# Side-chain changes in an antibody Fv against a DUF4314 protein

The target was a DUF4314 domain-containing protein from Bradyrhizobium, or possibly one domain of it: MRKPPFANGDRIRLIAMVDDPAPVAPGTEGTVSGEPTFFDQSWDVPVQWDNGRTLSMVVPPDTAEKI

The starting binder was an antibody Fv, made of heavy chain (HC) and light chain (LC) variable domains: VH: QVQLVQSGAEVKKPGSSVKVSCKASGGDFSNYYDSWVRQAPGQGLEWMGWIDPKNGETNYAQKFQGRVIITADESSNTAYMELNSLKSEDTAVYYCAKLVVFPSSGFPGELHLLIVIWGQGTMVTVSS VL: DIVLTQTPLSLPVSLGDQASISCRSSQSLQDSDGKNYLHWYLQKPGQSPKLLIYKASKRLSGVPDRFSGSGSGTDFTLKISRVEAEDLGVYFCSQGLTSSYITFGAGTKLELK

Predicted starting complex, target first:
């Protein structure tokens, strides 16, 4: 059973966002805003970022820490 | 190895019904919807509908509304598509597929849909 | 409904050629997250379709890097840098922007000239 890297409602801080044309900056904080979806060996993690962005993380390769 | 295996080819008379099965194996499909797409000979692809196998919610393409029934048995990882009142123009290869869904941020309450795995296809021939 | 128009409908090539296939959408496929919900499939002769590229530019794991997808909004392109025999077949674009319906382009047949 695959376990998502974050749960809906988690507070996170972005460490790195890889291969995105308009990434959220490292250090930006946000809240996981829905259930992560596993596809193609990665988790798509929806995030409401505190700066107003809604760009999801793709884990891996994106990384963040729970705060 | 992930596979979607469909039931065999069928020949049907106009006015009858067909029910095609699709069994998923070789993976964890707990977060996938089931969908059906058909392809008439020499033609393009036509989406028919989807089902969420966890709660039985369905959505059908308007063209097939009232004639198609999509069901799923989550315990056996099997989806079904029944098409009623068959006509000669329903002659096609019918594909089952798995959908991955993503919550939409710009369309509240909507899901983005991605077909990721297709079955081998089932030829249904409707002839008088 | 969202209409996808592919050009060309037939693309004759020699092995080793670069190939380029266009998909134009009647409505923007970009969501507020900046991502484009346009996908590319290959249907080889006698086979079911297979996913190549999702969300406009993401190659599915296992797809060779000679395939690339680009574009945003309404205009999208699939490129093959050096066509190989295994690449022959019908390519189609597809959209899944909302849960209401999925649509497909009419397809582009990549074939030897």
């Amino acid at each position: 059973m695959r376990k998502p890297p974050f749960a809906n409602g988690d507070r996170i801080r972005l460490i790195a966002m890889v291969d995105d044309p308009a990434p959220v900056a490292p250090g930006t904080e946000g809240t996981v805003s829905g259930e992560p979806t596993f596809f193609d060996q990665s988790w798509d993690v929806p995030v409401q970022w505190d700066n107003g962005r809604t760009l999801s993380m793709v884990v891996p390769p994106d990384t963040a820490e729970k705060i | 190895q992930v596979q979607l295996v469909q039931s065999g080819a069928e020949v049907k008379k106009p006015g009858s019904s067909v029910k095609v099965s699709c069994k998923a194996s070789g993976g964890d499909f707990s977060n996938y919807y089931d969908s059906w797409v058909r392809q008439a000979p020499g033609q393009g692809l036509e989406w028919m509908g989807w089902i969420d196998p966890k709660n039985g919610e369905t959505n059908y393409a308007q063209k097939f509304q009232g004639r198609v029934i999509i069901t799923a048995d989550e315990s056996s990882n099997t989806a079904y598509m029944e098409l009623n009142s068959l006509k000669s123009e329903d002659t096609a290869v019918y594909y089952c597929a798995k959908l991955v869904v993503f919550p939409s941020s710009g369309f509240p309450g909507e899901l983005h849909l991605l077909i990721v795995i297709w079955g081998q296809g089932t030829m249904v021939t409707v002839s008088s | 409904d969202i209409v996808l128009t592919q050009t060309p409908l037939s693309l004759p090539v020699s092995l080793g050629d670069q190939a380029s296939i266009s998909c134009r959408s009647s409505q923007s496929l970009q969501d507020s997250d900046g991502k484009n919900y346009l996908h590319w499939y290959l249907q080889k002769p006698g086979q079911s379709p297979k996913l190549l590229i999702y969300k406009a530019s993401k190659r599915l794991s296992g797809v060779p890097d000679r395939f690339s997808g680009s574009g945003s909004g309404t205009d999208f392109t699939l490129k093959i840098s050096r066509v190989e025999a295994e690449d022959l077949g019908v390519y189609f674009c597809s959209q899944g922007l909302t849960s209401s319906y999925i649509t497909f382009g009419a397809g582009t047949k990549l074939e030897l000239k």

The site centred on target Phe39, an aromatic residue on a strand, and Asp40 in the adjoining loop. At the outset, HC Val100, Leu114 and Val116 of CDR-H3 gathered around Phe39, while LC Tyr54 and Leu60 lay against both residues. LC Tyr54 and Ser61 hydrogen-bonded to target Asp40, and LC Lys35 and Lys55 formed salt bridges with target Asp44.

Binder residues carry an HC or LC label and are numbered sequentially along each chain, without an antibody numbering scheme. Each step changed the best design so far, called the incumbent, and was judged against it. Every structure and binding effect described here was computed, not measured.

1. With LC S61E present, the binder's predicted hold on the target stayed about the same. LC Ser61, in CDR-L2, had hydrogen-bonded to target Asp40 through both backbone and side chain. Glutamate kept the backbone bond and gained one to target Gln41, but brought a negative charge close to Asp40. Gain and cost may have cancelled, and the starting design remained the incumbent.

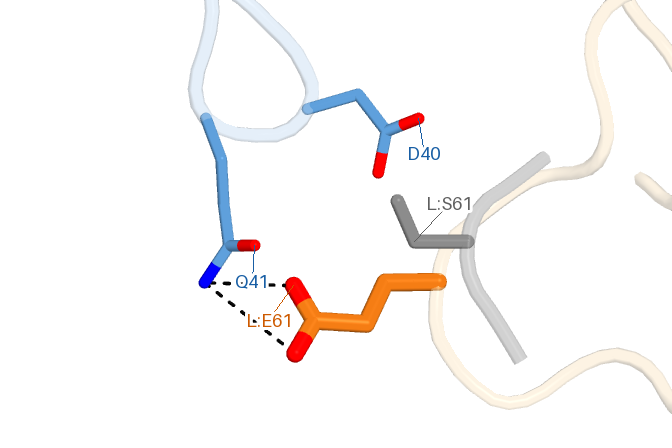
LC S61E beside target Asp40 and Gln41, with the old side chain gray, the new one orange and target residues blue. In every panel, a dashed line is a polar contact in that particular model; the text goes by what most predictions agree on, which may be fewer bonds.

2. Next came HC Y32K+V116A, which improved predicted binding. In CDR-H1, HC Tyr32 had only grazed target Phe38, whereas lysine donated a hydrogen bond to that residue's backbone. HC Ala116 rested against target Phe39, as valine had. A flexible amine reaching a backbone carbonyl was a plausible source of the gain, although this step did not separate the two changes. Both were carried forward.

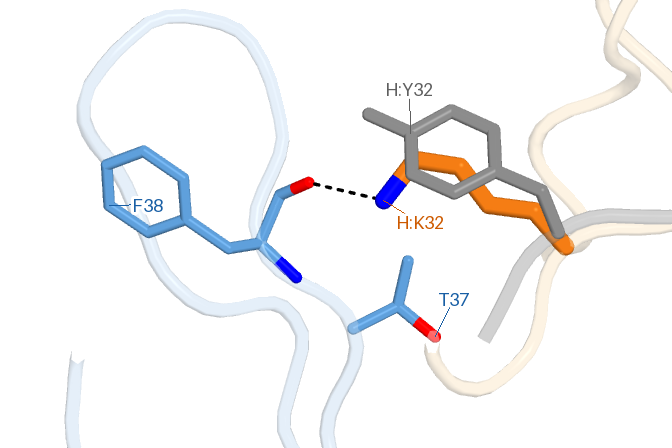
HC Y32K near target Thr37 and Phe38, with the old binder laid onto the new pose.

3. For HC F102P + LC S61D, the prediction was a severe setback. In the incumbent, HC Phe102 of CDR-H3 lay against target Asp44, and LC Ser61 hydrogen-bonded to target Asp40 and Gln41. The variant could not be placed reliably on the target, so its contacts were unknown. Proline may have distorted the loop, or aspartate may have been repelled by Asp40. Neither change was kept.

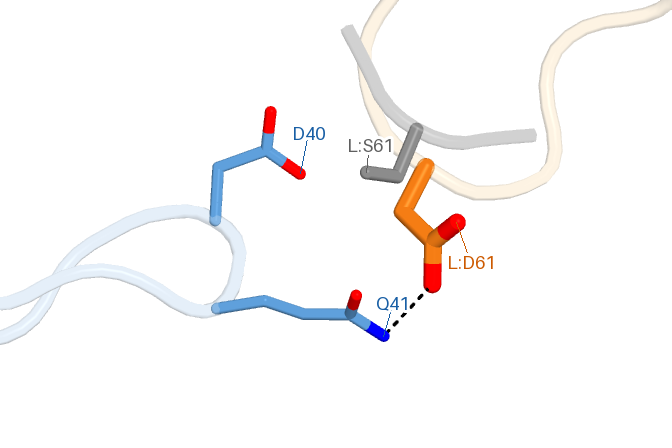
LC S61D with target Asp40 and Gln41.

4. LC G34L, within CDR-L1, was predicted to favor binding. Glycine, having no side chain, had scarcely reached target Pro21. Leucine settled against both Pro21 and Ala22 of the target, and its length and shape probably suited this small nonpolar patch of loop. The variant became the incumbent.

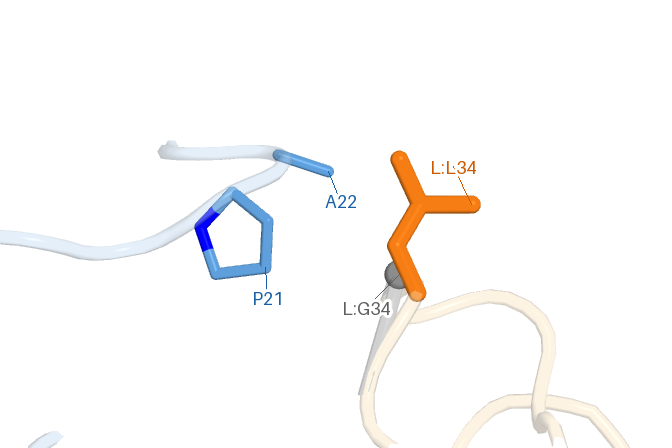
LC G34L with target Pro21 and Ala22.

5. The HC A116V + LC Y54G variant was predicted to bind far less tightly than the incumbent. HC Ala116 had touched target Phe39, while the framework residue LC Tyr54 had covered target Phe39 and Asp40 and hydrogen-bonded to the latter. No trustworthy arrangement of the new complex emerged. Removing an aromatic ring from the heart of the interface seemed the likelier cause, though the changes were made together. The pair was discarded.

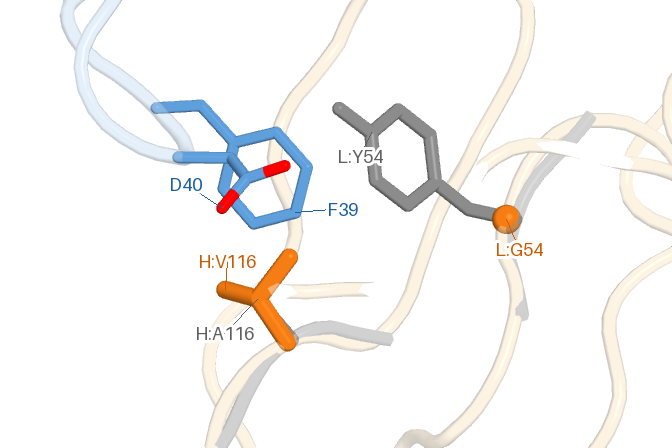
LC Y54G and HC A116V near target Phe39 and Asp40, with the variant laid onto the earlier design's pose.

6. The binder then received LC D33T+K55L, and the computed outcome was a decline. In CDR-L1, LC Asp33 had brushed target Pro21, Ala22 and Leu55, and threonine made firmer contact with that leucine. In CDR-L2, LC Lys55 had by now only a marginal contact with target Asp44, and its replacement found no lasting partner. HC Ser105 also lost its hydrogen bond to the backbone of target Thr54. That loss, or the removal of a positive charge near an acidic residue, may have outweighed the new packing. The incumbent stood.

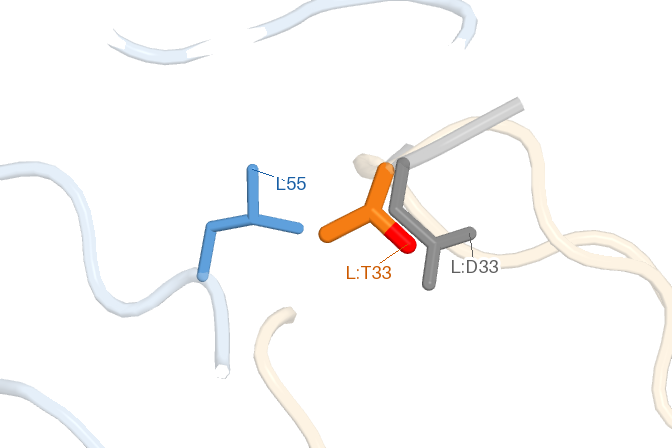
LC D33T with target Leu55.

7. When LC S61E was introduced again, now in the current incumbent, the modelled grip on the target held steady. The backbone hydrogen bond to target Asp40 survived, while serine's other bonds to Asp40 and Gln41 gave way to simple packing against Gln41. As in step 1, those side-chain interactions appeared replaceable. Serine was retained.

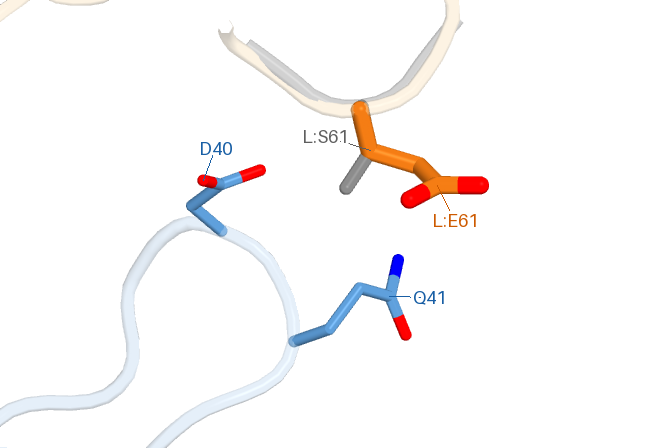
LC S61E with target Asp40 and Gln41.

8. The next change was HC S105D, which greatly improved predicted binding. HC Ser105, in CDR-H3, had hydrogen-bonded to the backbone of target Thr54. Aspartate kept that bond, formed a salt bridge with target Arg53, and both lay against target Leu55 and bonded to its backbone. Its neighbour, HC Ser104, gained a backbone hydrogen bond to Thr54. A carboxylate can accept bonds from backbone amides while pairing with arginine, which probably explained its fit to this loop. The change was carried forward.

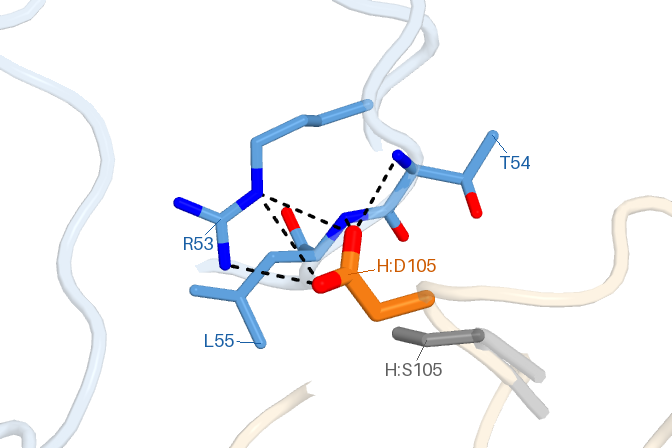
HC S105D with target Arg53, Thr54 and Leu55.

9. The computed verdict on HC S30Y was a neutral change. HC Ser30, in CDR-H1, had made no consistent contact, whereas tyrosine lay against target Glu35 and hydrogen-bonded to it. The added contacts brought no evident benefit, perhaps because water could satisfy that glutamate equally well. The change was not adopted.

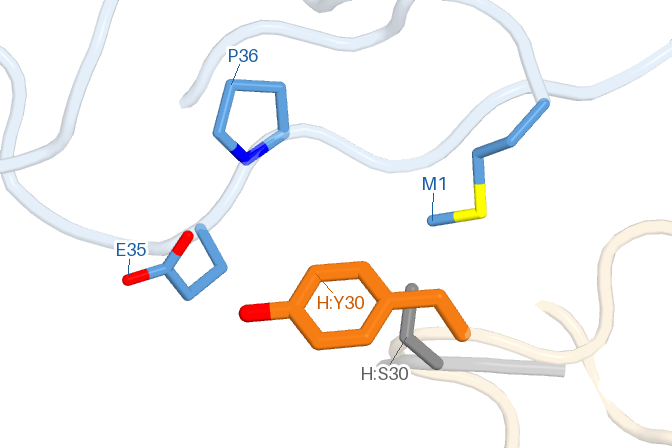
HC S30Y with target Met1, Glu35 and Pro36.

10. HC A116V, made alone within CDR-H3, had little influence on predicted binding. Valine met target Phe39 just as alanine did, and alanine stayed. Although the surrounding design had changed in the meantime, this result suggested that HC Y32K had supplied the gain in step 2 and that LC Y54G had caused the loss in step 5.

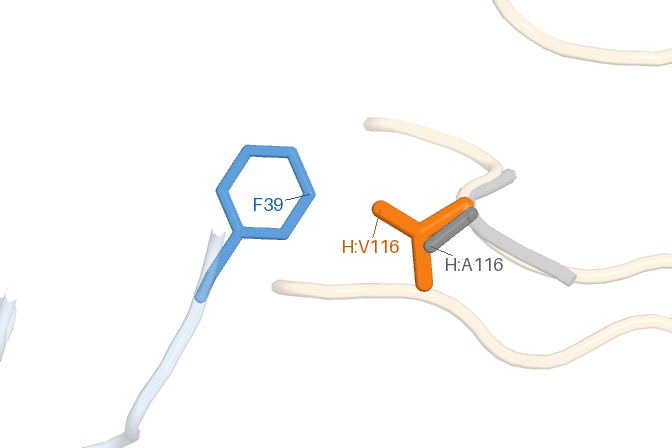
HC A116V with target Phe39.

11. The LC Y54F variant was expected to bind about as tightly as the incumbent. Phenylalanine lacked the hydroxyl that had hydrogen-bonded to target Asp40, but its ring still covered target Phe39 and Asp40. Read alongside step 5, this implied that the ring mattered more than the hydrogen bond. Tyrosine remained in place.

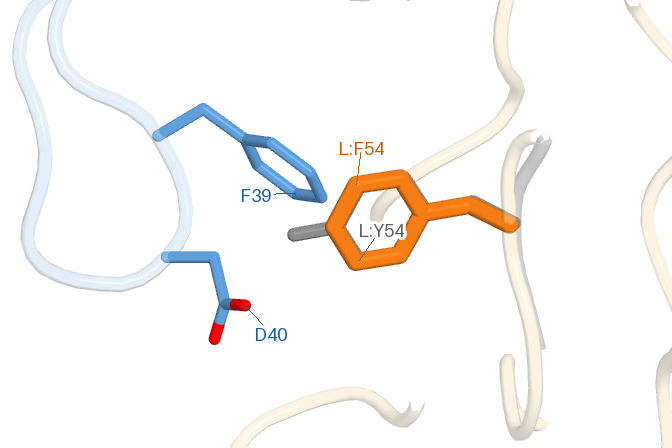
LC Y54F with target Phe39 and Asp40.

12. The change LC L34I was made, and the predicted result was a steep decline. Leucine had rested on target Pro21 and Ala22, but isoleucine met target Leu55 instead, and the binder shifted on the target. HC Phe102 gained contact with target Thr37, and LC Ser32 packed and hydrogen-bonded with target Thr54. However, the salt bridge from HC Asp105 to target Arg53 disappeared, as did the hydrogen bonds from HC Ser104 to target Thr54 and from HC Asn31 to the backbone of target Glu35. Isoleucine branches closer to the backbone than leucine and may have fitted the patch poorly despite being similarly hydrophobic. Leucine was kept.

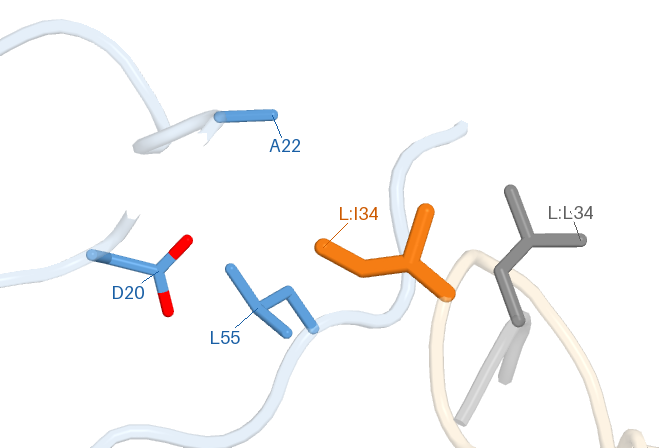
LC L34I near target Asp20, Ala22 and Leu55, with the old binder laid onto the new pose.

13. With LC L60I in place, the computed hold on the target was essentially unchanged. Isoleucine at this CDR-L2 position lay against target Phe39 and Asp40 as leucine had, and HC Phe102 picked up a contact with Phe39. The exchange that had been costly in step 12 was tolerated here, presumably because either shape could preserve the packing. The incumbent was retained.

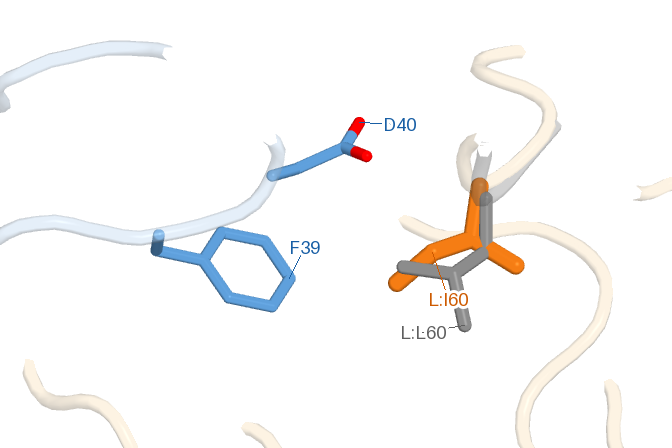
LC L60I with target Phe39 and Asp40.

14. Then came HC A116T, which left predicted binding about where it was. Threonine touched target Phe39, as alanine and valine had. The position seemed to accept a range of small side chains, even one bearing a hydroxyl. Alanine again stayed.

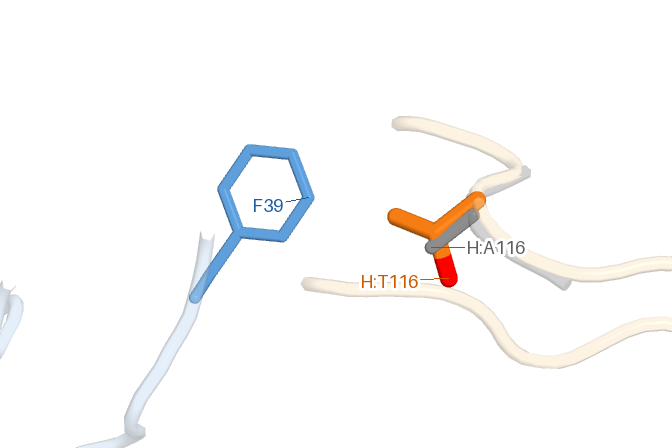
HC A116T with target Phe39.

15. For HC D105T, the modelled result was a major setback. Threonine merely leaned on target Thr54, giving up the salt bridge to Arg53, the backbone bonds to Thr54 and Leu55, and the packing on Leu55. The hydrogen bonds from HC Ser104 to target Thr54 and from HC Asn31 to target Glu35 were also lost. Both serine and threonine had now fared much worse than aspartate, pointing to the carboxylate as the important feature. Aspartate was kept.

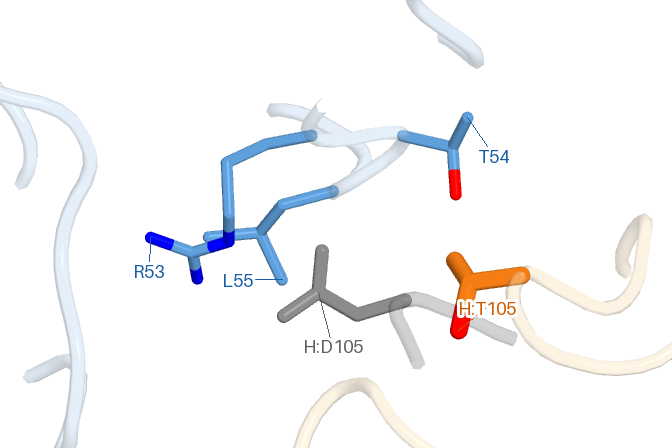
HC D105T with target Arg53, Thr54 and Leu55.

The best design was therefore the one from step 8, carrying HC Y32K+S105D+V116A and LC G34L. It was predicted to bind far better than the starting Fv, and its interface was modelled with confidence.

Its sequence was: VH: QVQLVQSGAEVKKPGSSVKVSCKASGGDFSNKYDSWVRQAPGQGLEWMGWIDPKNGETNYAQKFQGRVIITADESSNTAYMELNSLKSEDTAVYYCAKLVVFPSDGFPGELHLLIAIWGQGTMVTVSS VL: DIVLTQTPLSLPVSLGDQASISCRSSQSLQDSDLKNYLHWYLQKPGQSPKLLIYKASKRLSGVPDRFSGSGSGTDFTLKISRVEAEDLGVYFCSQGLTSSYITFGAGTKLELK

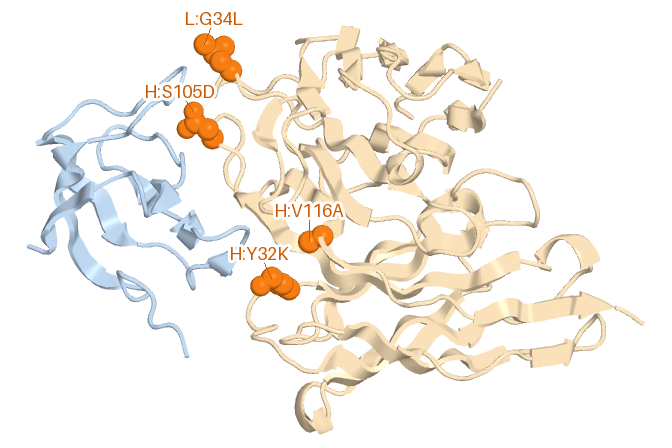
The whole final complex, with the target pale blue, the binder pale orange and the side chains that differ from the start as orange spheres.

Taken together, the predictions favored a binder that enclosed target Phe39 in nonpolar side chains and also held the loops around it. HC Val100, Leu114 and Ala116 formed the enclosure with LC Leu51, Tyr54 and Leu60. An aromatic ring appeared important at LC 54, whereas LC 60 accepted leucine or isoleucine, and HC 116 accepted alanine, valine or threonine. Beyond this core, the clearest preferences were aspartate at HC 105, facing target Arg53 and the adjacent backbone, and leucine at LC 34, against target Pro21 and Ala22. Lysine at HC 32, reaching the backbone of target Phe38, probably helped as well.

The predictions argued against a small neutral hydroxyl side chain at HC 105, isoleucine or glycine at LC 34, and most likely glycine at LC 54. They also disfavored HC F102P + LC S61D and LC D33T+K55L, although only as pairs. New polar contacts from HC 30 or LC 61 offered no predicted advantage.